Interviewer: The starting design is an 84-residue minibinder: MIERYRLRFERDDGATEYEIRLDRDRATVTVSSDGEEFTVRLGDPSSDLSDIRLLSAELEEDEDGRELLILTFEEKGGPFSIVR

Its target is a bacterial DUF4262 domain-containing protein: MADRQTHRDETVAEHIQRYGWHCLHVQPEHPDQVPFSYTIGFNQCHQAPEVMVFNMPRDRAHALLSACAAMLAEGHRIQPGIRNGDVLSGGYDVIFKRVDPRFHREYLGMALRHAPETPLDAVVMFLPDADHRYPWEDGYAYVDVSEALGIVQQRSQGQPL

Predicted complex (target, then binder):
């Protein structure tokens, strides 16, 4: 038991050292919940929050998170609440919002286990629809990410979206 | 083309068996146990998935005692894991 778990943890650590991150795709058991994906290793390798994305097929999620990894490797930074044009093409911006730490254990368990002595920082990446609207705006017409909206920190009055 | 893996995890009170079906033509992986199953889409069905390989399968418990099945795959761009 301990040998198997230690061996897997060393494999993830090796992959992070080789690639700068590891990608995890979570398939929920309950049909009311949506799948989500997140990174392990952004804190370690880039001093940046881990990034989550909700309700995307595995390959789409992996491509999006790979784009985040590439952006960080080029020296760009994640600024929660600010439009970011370095992830998507075509003039589309993503917006990152910080995960409320009380949800770290429920959603980011593998990231916590990877570095239990280091405080975890994490964001959700929100994608716009074709008309550049975001999930909190009227008329949003893309994937349902209501679950993700429920775990991010509330915006302070006066902060930009 | 479908690759099948049968896994048996020994427990104090019995064993849990899983069947994992990697269907490269449909670009899916399906996991079945005890008459229940789930399917994860790996990518576009037109994509060449010949490089994706199952590296490991682990059954773990979280801090709340909930069982997690962790499948780790290798592909050209590096490894990824699927967890349920």
């Amino acid at each position: 038991m301990a040998d198997r778990q230690t061996h897997r943890d060393e494999t993830v650590a090796e992959h992070i050292q080789r690639y700068g991150w590891h990608c995890l795709h979570v398939q929920p058991e309950h049909p009311d919940q949506v799948p989500f994906s997140y990174t392990i290793g952004f804190n370690q390798c880039h001093q940046a929050p881990e990034v989550m994305v909700f309700n995307m097929p595995r390959d789409r999620a992996h491509a999006l998170l790979s784009a985040c990894a590439a952006m960080l490797a080029e020296g760009h930074r994640i600024q929660p609440g600010i439009r970011n044009g370095d992830v998507l093409s075509g003039g589309y911006d993503v917006i990152f919002k910080r995960v409320d730490p009380r949800f770290h254990r429920e959603y980011l368990g593998m990231a916590l286990r990877h570095a239990p002595e280091t405080p975890l920082d994490a964001v959700v990446m929100f994608l716009p629809d074709a008309d550049h609207r975001y999930p909190w705006e009227d008329g949003y017409a893309y994937v349902d990410v209501s679950e993700a909206l429920g775990i991010v920190q509330q915006r302070s009055q006066g902060q930009p979206l | 083309m479908i690759e099948r893996y049968r896994l048996r995890f020994e427990r104090d009170d019995g064993a849990t068996e899983y069947e994992i079906r990697l269907d490269r033509d449909r670009a899916t992986v399906t996991v079945s146990s005890d008459g229940e199953e789930f399917t994860v889409r790996l990518g576009d069905p037109s994509s060449d998935l010949s490089d994706i390989r199952l590296l490991s399968a682990e059954l773990e418990e979280d801090e709340d005692g909930r069982e997690l099945l962790i499948l780790t795959f290798e592909e050209k761009g590096g490894p990824f894991s699927i967890v349920r």

How does the binder sit?

Designer: Every structure and outcome here is a model's prediction, plausible but unconfirmed by experiment. The binder's last strand pairs with a target strand, S81 and V83 making backbone hydrogen bonds to target C23, H25 and Q27. Binder P79 rests against target H15, Y19 and H22, and binder F80 against target C23, H25 and R58. Around them, binder acids form salt bridges: E60 to target R8 and R113, E63 and D64 to target R105, and E75 to target R58.

Interviewer: Each candidate mutates the parent, the best binder so far. What does V40A+E58S do?

Designer: Predicted affinity falls sharply. Alanine at 40 hardly reaches target Q27, which valine packs against, while serine at 58 still meets target R8 but lacks a complementary charge. Binder D64 also loses its salt bridge to target R105. Either shortened side chain could be responsible.

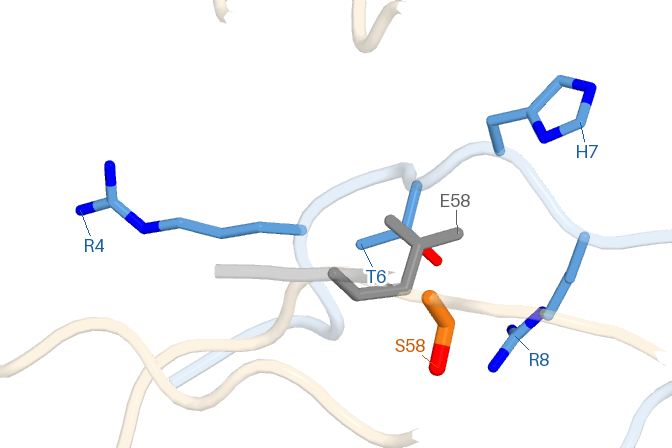
E58S beside target R4, T6, H7 and R8, with the old side chain gray, the new one orange and target residues blue. Only one of the repeated predictions is pictured each time, with dashes for its possible hydrogen bonds; a bond that most other predictions lack is treated as absent in the text.

Interviewer: And L42F+E60L+E63D?

Designer: It scores far below the parent. Binder F42 adds packing against target R58, and D63 keeps the bridge to target R105. Leucine at 60 trades the bridges to target R8 and R113 for packing against target R4, M110 and R113, while binder F80 loses target C23 and H25. Those losses may outweigh the new contacts.

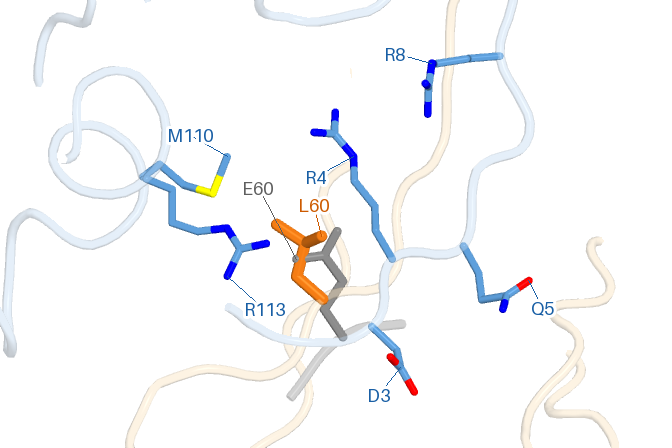
E60L among target R4, R8, M110 and R113.

Interviewer: What about L42N+E75F+R84E?

Designer: A large predicted loss, with no reliable placement of the binder. E75F removes the acid that pairs with target R58, and R84E puts a negative charge where arginine lies against target E29. Both look unfavorable, but neither can be separated from L42N.

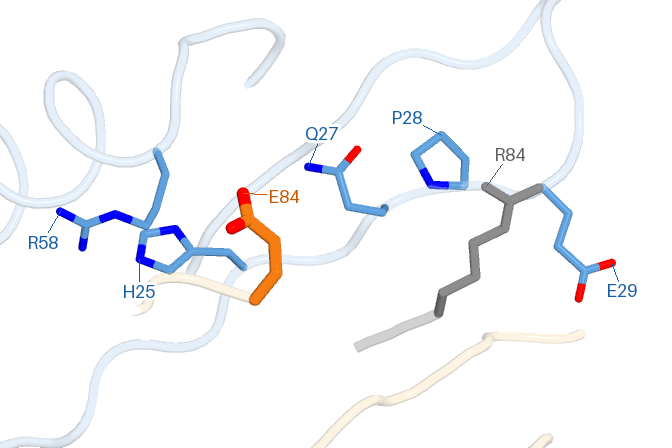
R84E, laid onto the parent's pose, near target Q27, P28 and E29.

Interviewer: How does F38N+E60K fare?

Designer: It is predicted to destabilize the complex severely, and the binding geometry becomes uncertain. In the parent, F38 packs against target Q27 and E60 pairs with target R8 and R113. Asparagine gives up the ring, and lysine could repel those arginines.

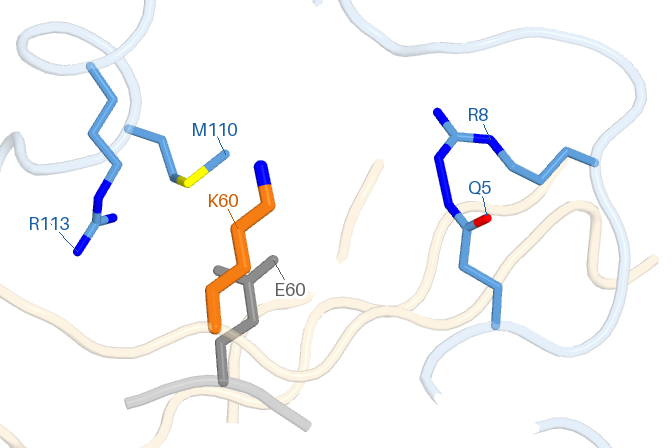
E60K near target R8, M110 and R113.

Interviewer: And D44E+I70W?

Designer: That is expected to hurt badly, and no trustworthy pose emerges. Binder D44 bonds to target D59 through the backbone, which glutamate could also do. Binder I70 fits against target R8 and M110, where tryptophan may be too bulky, though the pair leaves that unproven.

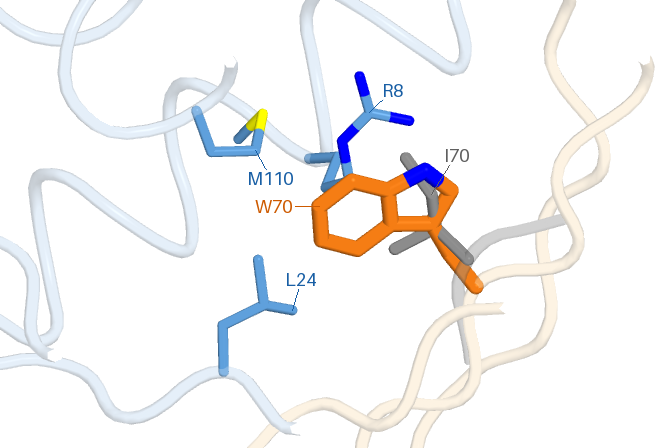
I70W beside target R8, L24 and M110.

Interviewer: What happens with D34E+G43A+E63D?

Designer: Predicted affinity rises, and this becomes the parent. All three sit in binder loops. Position 34 has no steady partner, 43 only grazes target D59 before and after, and the shorter acid at 63 keeps the bridge to target R105. The contacts don't explain the gain.

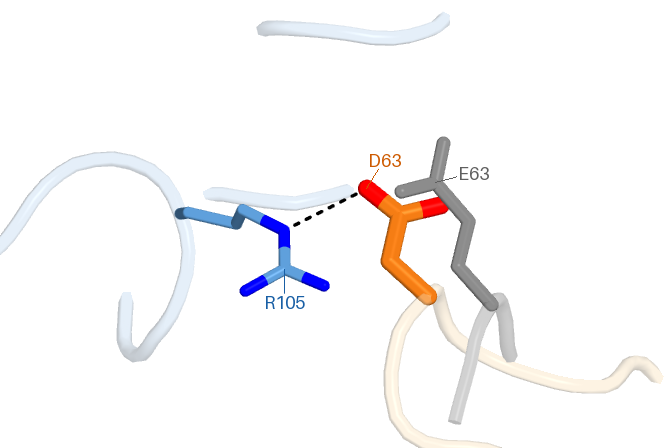
E63D next to target R105.

Interviewer: From there, L7S+L42F+E75R?

Designer: Predicted affinity falls steeply, and the model cannot place the binder with confidence. The parent's E75 bridges to target R58 and hydrogen-bonds to target H62, so arginine would bring like charges together. Binder L7 has no steady target contact, but serine might weaken the fold. The share of L42F is unknown.

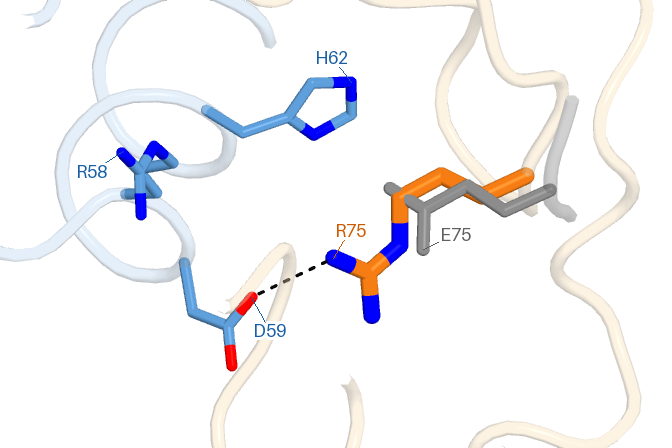
E75R near target R58, D59 and H62.

Interviewer: What about Y5D+L54V+I82F?

Designer: It scores far below the parent, without a dependable pose. Binder Y5 and L54 make no lasting target contact, and I82 only brushes target H25 and R58, so lost contacts explain little. All three lie in strands, and the mutations may disturb the binder's own packing.

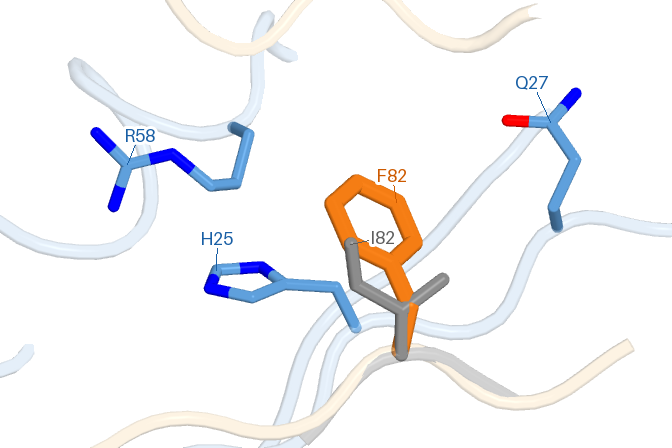
I82F beside target H25, Q27 and R58.

Interviewer: And R11G+G78Q?

Designer: A predicted gain, and both carry forward. Loop position 11 has no steady partner either way. Position 78, in the last strand, goes from grazing target Y19 and H62 to grazing target Y19 and W21. Binder E74 and E75 actually lose hydrogen bonds to target Y19 and H62, respectively, so the contacts offer no clear reason.

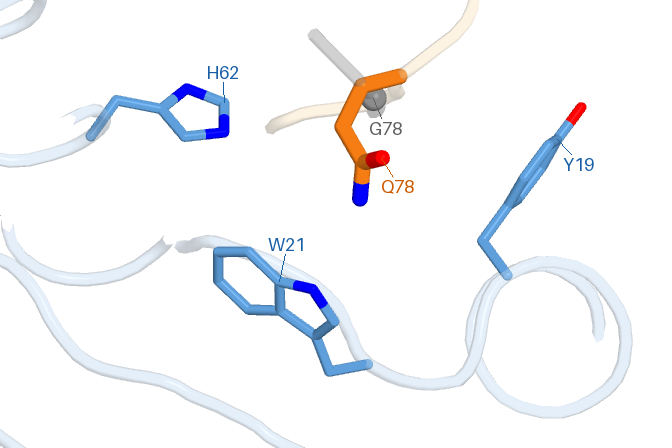
G78Q near target Y19, W21 and H62.

Interviewer: What does F9L+L49I do?

Designer: It is expected to help, and becomes the parent. Leucine at 9, in the first strand, just reaches target R4, whereas phenylalanine has no steady contact. Loop position 49 stays out of the interface. Better packing within the binder is one guess.

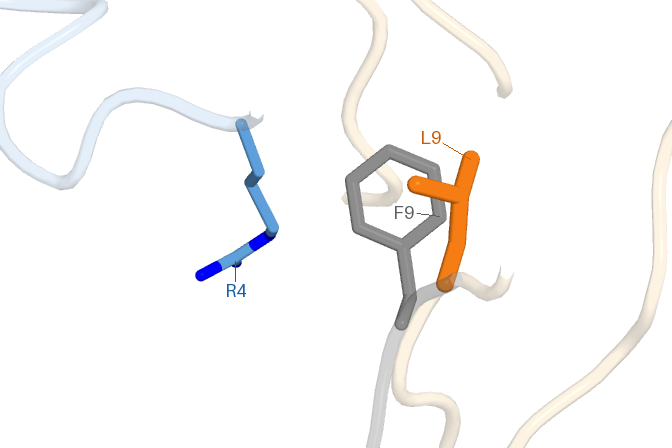
F9L near target R4.

Interviewer: How about Y5R+R41I?

Designer: Predicted affinity is essentially unchanged, so the parent stays. Binder position 5 has no steady partner, and 41 only skims target R58 with either side chain. These strand positions seem peripheral to the interface.

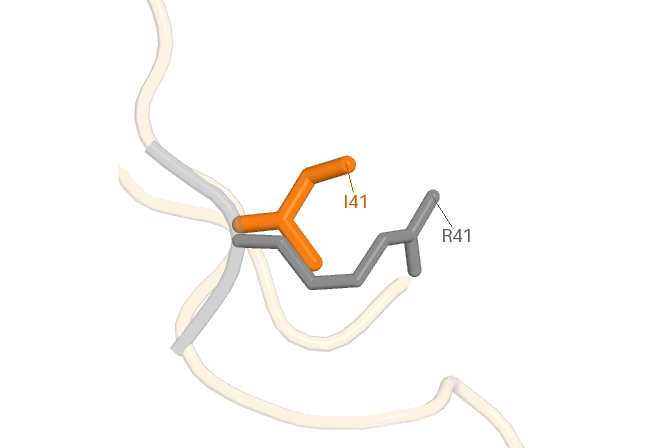
R41I, with no target residue close enough to be drawn.

Interviewer: And L59N+I70L?

Designer: It scores level with the parent and isn't kept. Binder position 59 loses a faint contact with target R4. Leucine at 70 keeps the packing against target M110 and adds target R8, and binder R66 gains a bridge to target E29. A similarly sized aliphatic residue seems acceptable at 70.

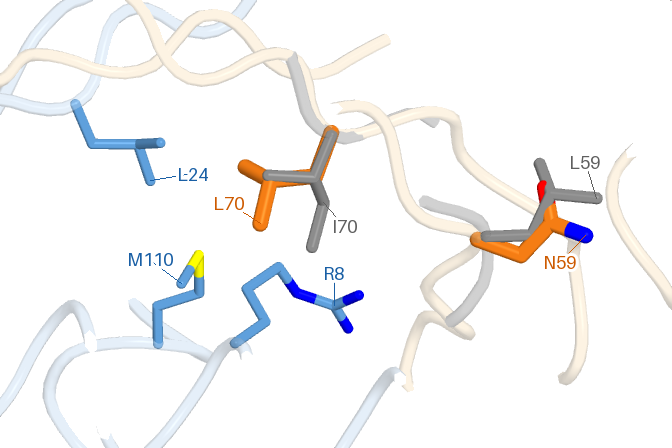
I70L and L59N with target R8, L24 and M110.

Interviewer: What comes of A57R+P79V?

Designer: Predicted affinity falls. Binder position 57 swaps a light touch on target R4 for others on target T6 and D9. Valine at 79 keeps target H15 and Y19 and adds H22. But the pose shifts: binder G77 and Q78 lose target Y19, and F80 loses target H25. Either mutation might drive that movement.

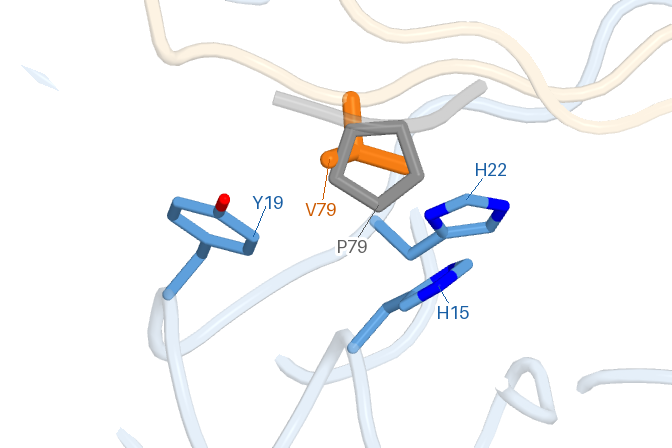
P79V beside target H15, Y19 and H22.

Interviewer: And E10D+T72F?

Designer: No real predicted change, so the parent stands. Neither strand position has a steady partner beforehand. Binder D10 gains a backbone hydrogen bond to target R4, and F72 packs against target T11. Extra contacts need not raise predicted affinity.

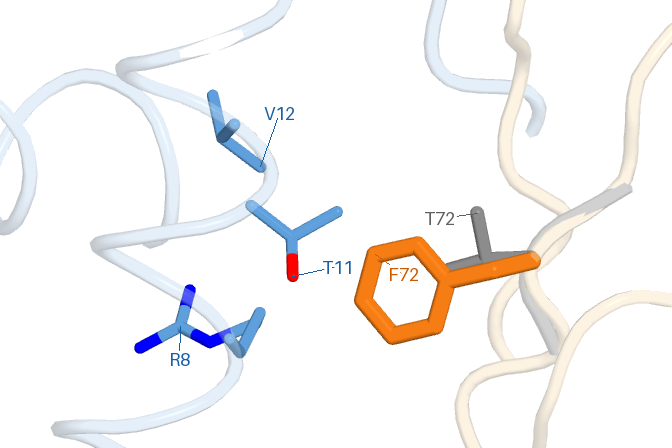
T72F near target R8, T11 and V12.

Interviewer: What about R41Q+F80T?

Designer: A large predicted loss. Binder position 41 still only brushes target R58. Binder F80 packs against target C23, H25, R58 and H62; threonine keeps C23 and H62 and hydrogen-bonds to R58, but loses H25. Losing the broad aromatic surface is the likelier cause, though it isn't isolated.

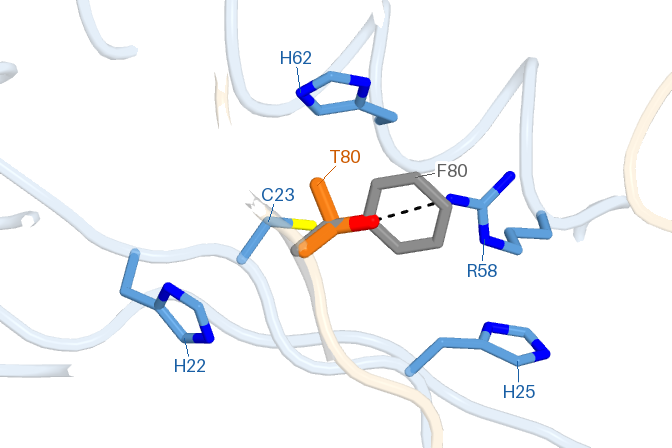
F80T among target C23, H25, R58 and H62.

Interviewer: Which design is best overall?

Designer: The one combining D34E+G43A+E63D, R11G+G78Q and F9L+L49I. It scores far above the start, with a confidently predicted interface. Its sequence is: MIERYRLRLEGDDGATEYEIRLDRDRATVTVSSEGEEFTVRLADPSSDISDIRLLSAELEEDDDGRELLILTFEEKGQPFSIVR

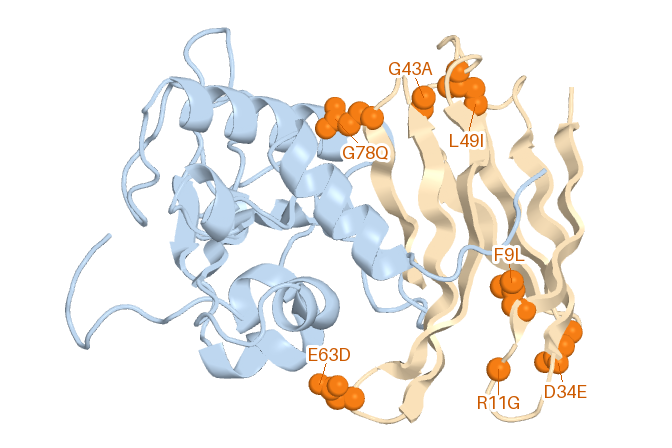
The final complex, target pale blue and binder pale orange, with side chains that differ from the start as orange spheres.

Interviewer: So what does this target want from a binder?

Designer: The predictions favor a strand that pairs with target C23, H25 and Q27 through the backbone of binder S81 and V83. Alongside, they favor proline at 79 against target H15 and Y19, and an aromatic ring at 80. Medium aliphatic side chains suit binder 40, against target Q27, and 70, against target M110.

They also favor acids facing arginines: binder E58 by target R8, D63 and D64 by target R105, and E75 by target R58. Binder E60 is less clear, since both candidates replacing it score far lower, yet it ends up near the like charge of target D9.

The predicted gains come from grouped mutations at the edge of the interface or away from it. Grouping also blurs the losses, but the predictions argue against reversing those acidic charges, shrinking binder 40 or 80, or crowding 70.